# Mutating a nanobody against a glutaredoxin

The target was a glutaredoxin from Eubacteriales.

Target sequence: MKKVIMYGSPMCGDCVEAKKVLEAEQIRYGYVDVTAGMAHLKKFLNLRDNRPEFDAVKAEGKIGIPCFVVDDKDLYIMLPEDLDVLR

Starting nanobody, numbered sequentially along its chain: QVQLQESGGGLVMTGGSLRLSCAVSGRTSGLLTLAWFRQAPGKEREFVSGMVIVTKKTYSADSVKDRFTISRDKTKNTVYLQMNSLKPEDTAVYYCAADSKYARSKELIRRPYYYWGQGTQVTVSS

Here is the predicted structure of the unmutated complex.
Amino acid sequence: MKKVIMYGSPMCGDCVEAKKVLEAEQIRYGYVDVTAGMAHLKKFLNLRDNRPEFDAVKAEGKIGIPCFVVDDKDLYIMLPEDLDVLR
Amino acid sequence: QVQLQESGGGLVMTGGSLRLSCAVSGRTSGLLTLAWFRQAPGKEREFVSGMVIVTKKTYSADSVKDRFTISRDKTKNTVYLQMNSLKPEDTAVYYCAADSKYARSKELIRRPYYYWGQGTQVTVSS
């Protein structure tokens, strides 16, 4: 069972849909709402500022959510097409 | 924006096979569902087969489930419809469709799709 942390917001349509997928496929995850307050936002910005996976997203002026951190190591922006990487 | 382009239609004899392709391009990272529909002259557009991208689960209409198979090549970002044991009643314009809202595979038949291709004609002759 992998540790999955999802960073997202209820104001993000892709995040809403991603949660539906994870719940329907019975994938356990922790959820960090990056719009819930400054602590959650700072936690997400630390990832966004330091992980190279965000380079293209930042170049396009996008936030980079939903984002999934697996076992404190692998990072995916948007739902991975192979959900087994989250299991 | 997402663009869908169908190809592979044509004339085929009863009992024959045909593979349709749908090239998916543009901003595709948020897509969650893919489907094939068809429309015969004088009939309403009807669901043929669909796929939930992230689970790879599929669902096909009862009339085609033993003969048609949807599949996807993610490296080419292309969706296929393999049509076997073709019948004259399969004659139609076939459309590729996609959407960014989640659906379980059984729900694929009834949901609206936001993105559509222009269609490819399949004609099955006796």

Nothing here was measured; every structure and every effect on binding is a prediction.

## Asparagine in place of Lys57, glutamate in place of Leu108

With Asn57 and Glu108, predicted affinity improved over the starting design. Neither position 57 in CDR2 nor position 108 in CDR3 touched the target steadily, before or after, so the contacts did not explain the gain. Both mutations were carried forward, and this mutant became the running best.

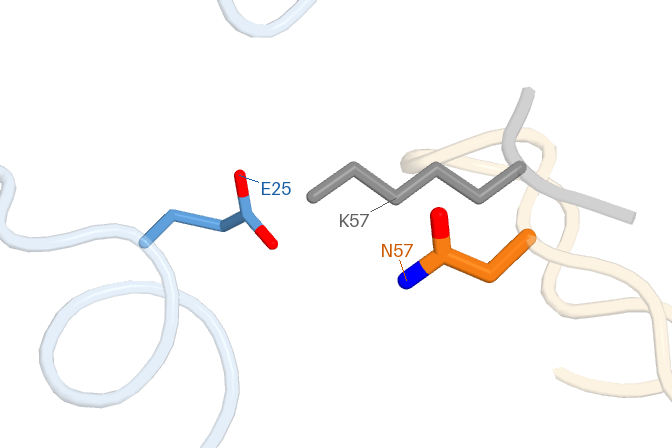
Asparagine (new side chain, orange) in place of Lys57 (old side chain, gray), with target Glu25 (blue). Each close-up shows one of several predicted models, with close polar atoms joined by dashes; the text follows the consensus of the predictions, so the two can differ.

## Glycine in place of Leu32, isoleucine in place of Thr55

Consider Gly32 with Ile55. Relative to the running best, predicted affinity was greatly lowered. Leu32 in CDR1 had rested against the target's helical residues Glu17 and Val21, and Thr55 in CDR2 against its Glu25. The mutant could not be placed reliably on the target. Glycine presumably removed useful nonpolar packing, although losing the threonine hydroxyl beside an acidic residue may also have mattered.

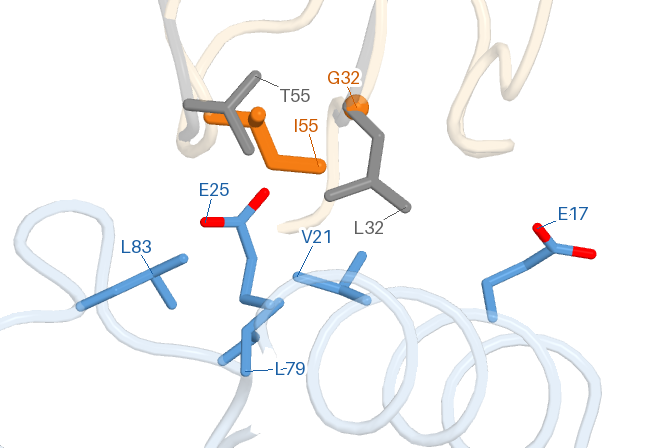
Glycine in place of Leu32 and isoleucine in place of Thr55, overlaid on the earlier pose, with target Glu17, Val21 and Glu25.

## Isoleucine in place of Leu32, glutamate in place of Val54

Ile32 and Glu54 came next, and computed affinity worsened sharply. Val54 in CDR2 had nestled among target Val21, Glu81 and Leu83. No dependable pose emerged, but a carboxylate would probably sit poorly between two hydrophobic side chains and another acid. Isoleucine's different branching may also have disturbed the fit at position 32.

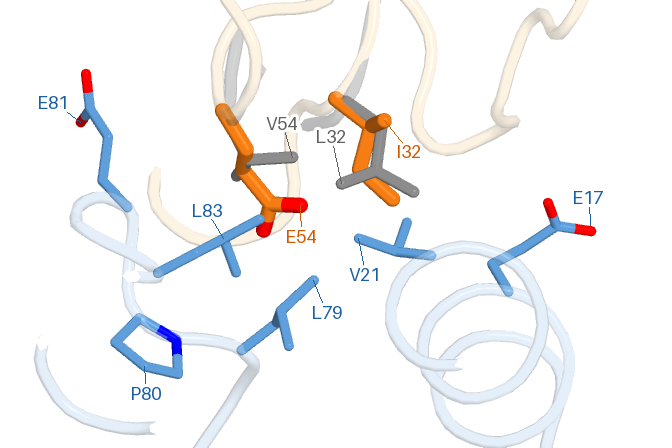
Isoleucine in place of Leu32 and glutamate in place of Val54, overlaid on the earlier pose, with target Glu17, Val21, Glu81 and Leu83.

## Histidine in place of Leu32, glycine in place of Ser100

With His32 and Gly100, predicted affinity fell far below the running best. His32 lay against target Met78 instead of Glu17 and Val21. In CDR3, Ser100 had grazed target Asp14 and Glu17, whereas Gly100 grazed Met78. Binder Lys101 also lost its packing against target Glu17, and binder Tyr102 against target Lys20, suggesting that the nanobody had slipped away from the helix.

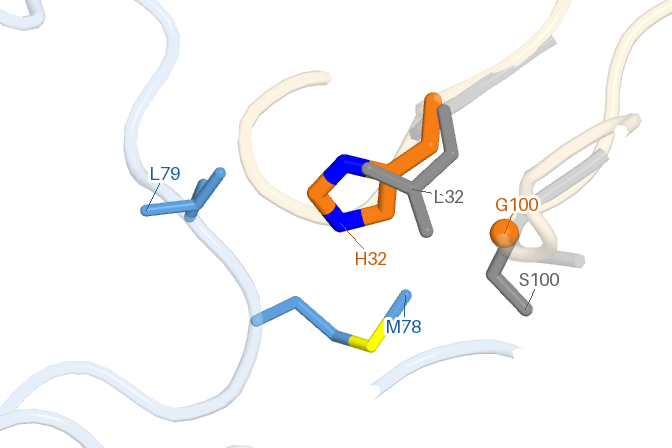
Histidine in place of Leu32 and glycine in place of Ser100, the old binder overlaid on the new pose, with target Met78 and Leu79.

## Asparagine in place of Ser100, arginine in place of Tyr102

Consider Asn100 with Arg102. Modelled affinity was much lower than for the running best, and the binding geometry was uncertain. Ser100 had made only light contact, but Tyr102 in CDR3 had covered target Lys20, Val21 and Ala24 and formed a backbone hydrogen bond with Glu17. Arginine probably replaced that aromatic surface poorly while bringing a positive charge near the target's lysine.

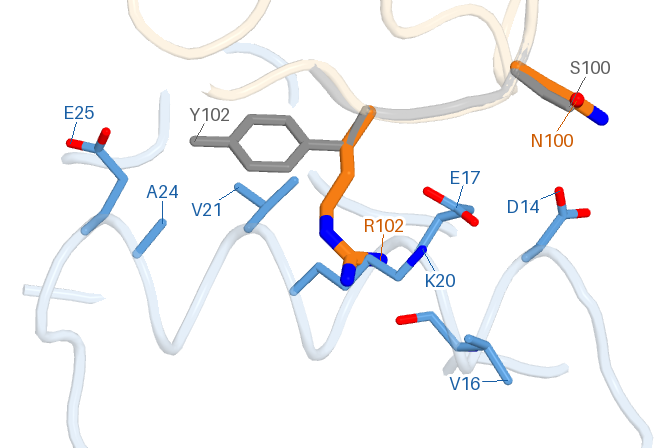
Asparagine in place of Ser100 and arginine in place of Tyr102, overlaid on the earlier pose, with target Asp14, Glu17, Lys20, Val21 and Ala24.

## Arginine in place of Ser29, leucine in place of Tyr102, tyrosine in place of Arg104

Arg29, Leu102 and Tyr104 were introduced together, and predicted affinity worsened greatly. Ser29 in CDR1 had leaned on target Met78, and Arg104 in CDR3 had brushed target Ala24. No trustworthy pose was found. Leucine, though hydrophobic, may have been unable to cover the helix as the flat ring of Tyr102 had, but the three effects could not be separated.

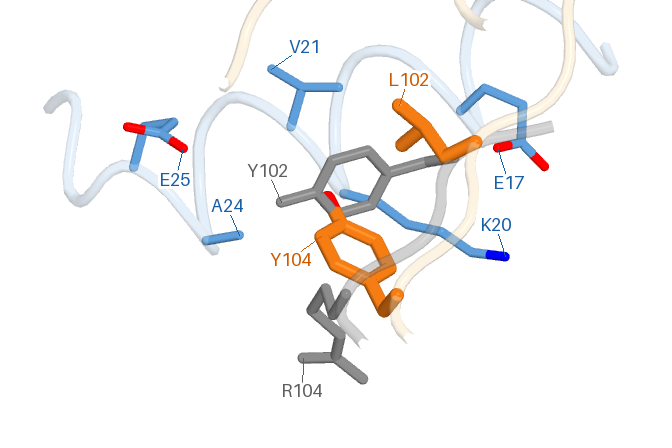
Leucine in place of Tyr102 and tyrosine in place of Arg104, with target Glu17, Lys20, Val21 and Ala24.

## Arginine in place of both Ser100 and Lys101

With Arg100 and Arg101, predicted affinity improved over the running best. The contacts of these CDR3 positions gave no clear reason: position 100 still skimmed target Asp14 and Glu17, and position 101 still lay against Glu17. The added positive charge plausibly complemented those two acids. Both arginines were carried forward.

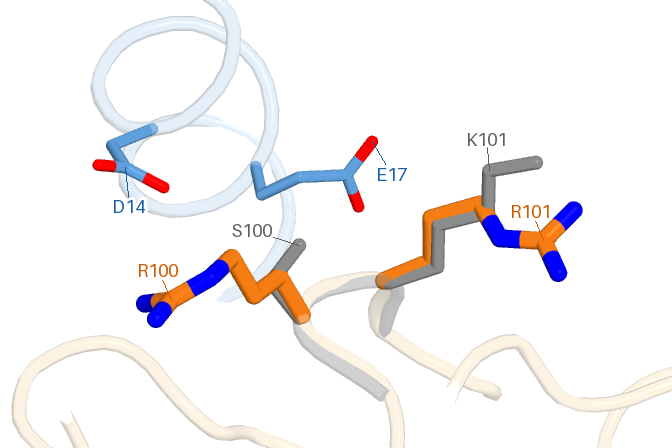
Arginine in place of Ser100 and Lys101, with target Asp14 and Glu17.

## Alanine in place of Ser29, threonine in place of Val52

Consider Ala29 with Thr52. Relative to the new running best, expected affinity was lowered. Ser29 by now touched target Met78 only lightly, and alanine lost even that contact. Position 52 in CDR2 had no lasting target contact with either side chain. So small a change left the decline largely unexplained.

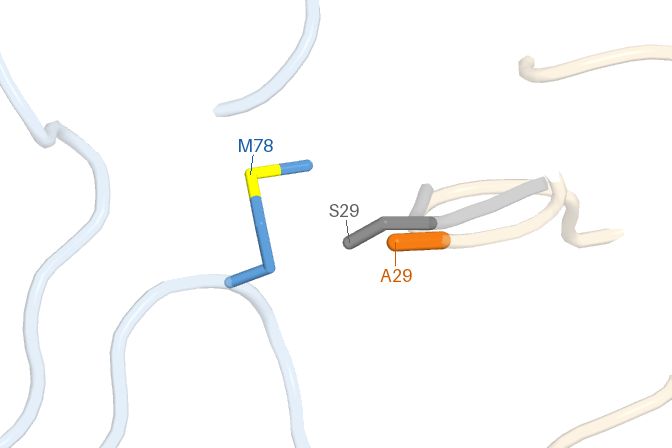
Alanine in place of Ser29, with target Met78.

## Leucine in place of Arg27, proline in place of Leu32, asparagine in place of Ile53

Leu27, Pro32 and Asn53 followed, and computed affinity worsened severely, with no reliable pose. Arg27 in CDR1 had sat near the similarly charged target Lys62, so removing it might have eased repulsion. Any such benefit was apparently outweighed. Proline could have distorted CDR1 and given up the leucine's helix contacts, while polar asparagine replaced a CDR2 side chain that had packed against target Glu81.

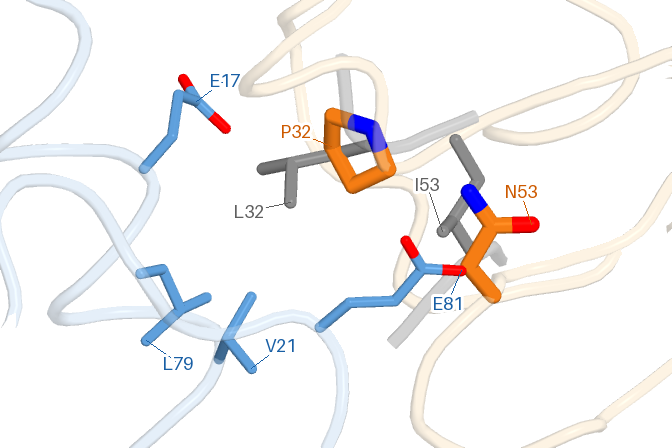
Proline in place of Leu32 and asparagine in place of Ile53, overlaid on the earlier pose, with target Glu17, Val21, Leu79 and Glu81.

## Glycine in place of Ser29, aspartate in place of Gly30, phenylalanine in place of Tyr102

With Gly29, Asp30 and Phe102, predicted affinity dropped far below the running best, and the pose was uncertain. Ser29 and Gly30 had only grazed target Met78. Phenylalanine kept the ring of Tyr102, so the loss may have reflected the missing hydroxyl, a changed CDR1 shape, or a new acid near an already acidic target surface.

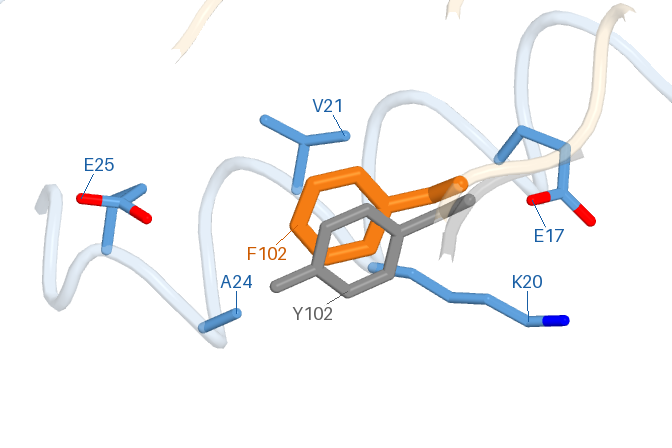
Phenylalanine in place of Tyr102, with target Glu17, Lys20, Val21 and Ala24.

## Tryptophan in place of Val54, glutamate in place of Asn57

Consider Trp54 with Glu57. Modelled affinity was far lower than for the running best, and no convincing complex emerged. Val54 had fitted against target Val21, Leu79, Glu81 and Leu83, a site probably too tight for tryptophan. Asn57 had made no steady contact, although a negative charge there might have been repelled by the target's acids.

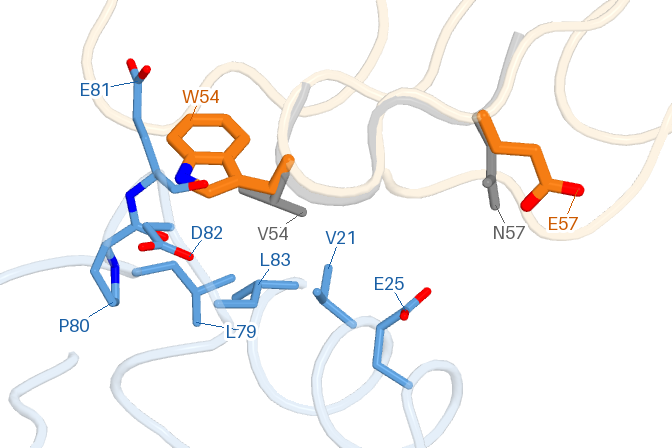
Tryptophan in place of Val54 and glutamate in place of Asn57, with target Val21, Glu25, Leu79, Glu81 and Leu83.

## Tyrosine in place of Gly30, glutamine in place of Arg100

Tyr30 and Gln100 were tried together, and predicted affinity worsened greatly. Yet both positions exchanged glancing contacts for firmer ones: Tyr30 pressed against target Asp14 and Met78, and Gln100 hydrogen-bonded to Asp14. Meanwhile, binder Val54 lost its packing against target Leu79, and the charge at position 100 was gone. These losses may have cost more than the new contacts supplied.

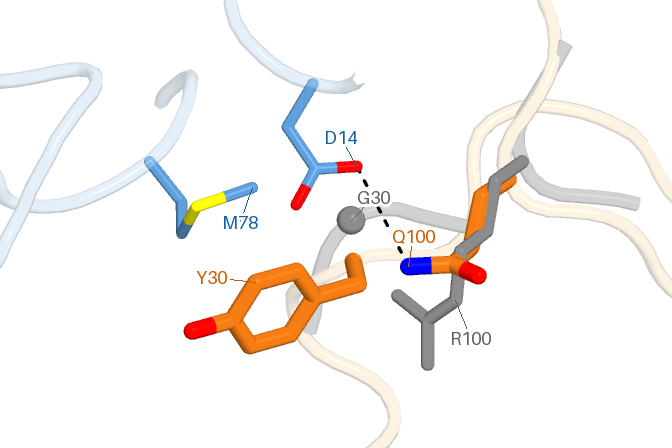
Tyrosine in place of Gly30 and glutamine in place of Arg100, with target Asp14 and Met78.

## Tyrosine in place of Ser29, leucine in place of Tyr102

With Tyr29 and Leu102, expected affinity was greatly diminished versus the running best, and the binder could not be positioned with confidence. A bulky ring replaced a serine that had just reached target Met78, and the ring covering target Lys20, Val21 and Ala24 was removed again. The repeated losses suggested that Tyr102 mattered, although it was never mutated alone.

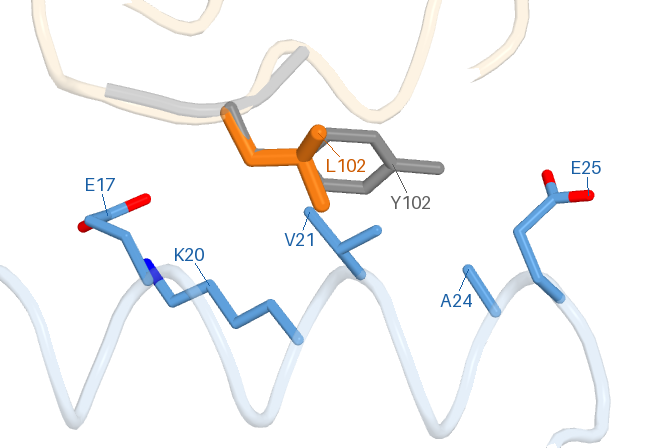
Leucine in place of Tyr102, overlaid on the earlier pose, with target Glu17, Lys20, Val21 and Ala24.

## Arginine in place of Ser29, glycine in place of Leu32, histidine in place of Thr55

Consider Arg29, Gly32 and His55. Relative to the running best, computed affinity was sharply lowered, leaving no dependable pose. Removing the leucine that lay against target Glu17 and Val21 was again a likely cause. Larger side chains beside target Met78 and Glu25 could have added crowding.

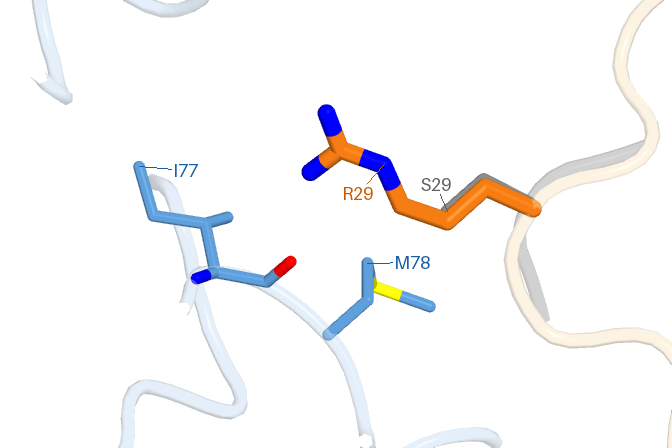
Arginine in place of Ser29, overlaid on the earlier pose, with target Ile77 and Met78.

## Arginine in place of Asn57, leucine in place of Lys106, aspartate in place of Tyr114

Arg57 in CDR2 was combined with Leu106 and Asp114 in CDR3, and predicted affinity improved. None of these positions touched the target steadily, before or after. Elsewhere, however, binder Arg100 gained a salt bridge to target Asp14, perhaps because CDR3 had settled differently. No single mutation could be credited, and all three were carried forward.

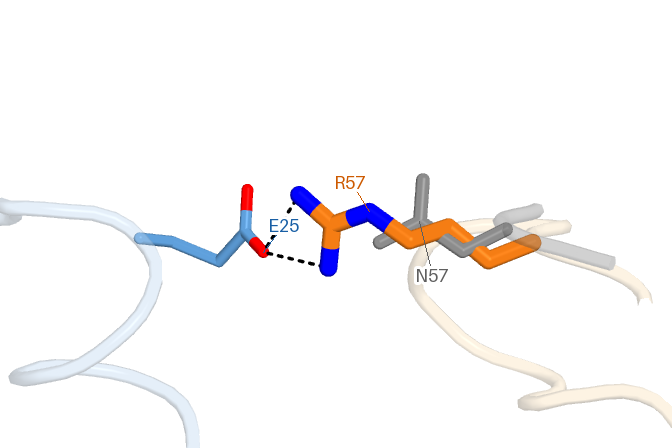
Arginine in place of Asn57, with target Glu25.

## Alanine in place of Ser29, serine in place of Arg104

With Ala29 and Ser104, the predicted affinity of the running best was roughly retained. This time alanine settled against target Met78, which Ser29 had only brushed, while Ser104 gave up the arginine's packing against target Ala24. The changes may have offset each other, or both may have mattered little. Neither was kept.

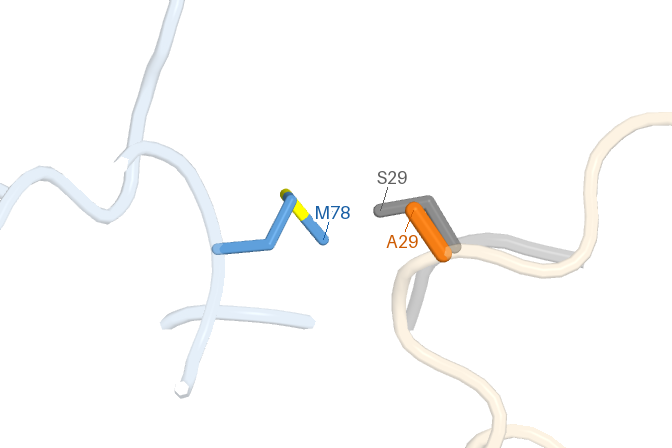
Alanine in place of Ser29, with target Met78.

## The final design and what the target wants

The best design overall was the mutant that introduced Arg57, Leu106 and Asp114 while inheriting Arg100, Arg101 and Glu108. Its predicted affinity was far better than the starting design's, and its interface was modelled with confidence.

Final sequence: QVQLQESGGGLVMTGGSLRLSCAVSGRTSGLLTLAWFRQAPGKEREFVSGMVIVTKRTYSADSVKDRFTISRDKTKNTVYLQMNSLKPEDTAVYYCAADRRYARSLEEIRRPYDYWGQGTQVTVSS

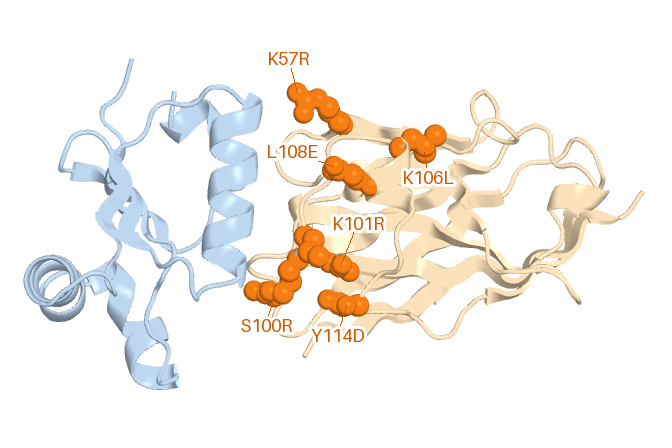
The final complex, with the target pale blue, the binder pale orange and side chains that differ from the start as orange spheres.

Because mutations always came in groups, preferences at single positions remain inferences. The predictions favored leucine at binder position 32 and tyrosine at 102, together covering target Glu17, Lys20, Val21 and Ala24. They also favored a compact hydrophobic residue, valine, at 54, against target Val21, Leu79 and Leu83.

Around this core they favored positive side chains facing the target's acids: binder Arg100 bridging to Asp14, Arg101 against Glu17, and framework Arg72 and Lys74 at Glu81, the arginine forming a salt bridge. Binder Ile53 and Thr55 added packing against target Glu81 and Glu25, respectively.

The predictions argued against bulk or negative charge at position 54 and against replacing Leu32 or Tyr102, since even mutants carrying isoleucine at 32 or phenylalanine at 102 fared far worse. Every predicted gain left those three core residues intact and changed charges at the edge of the interface or beyond it.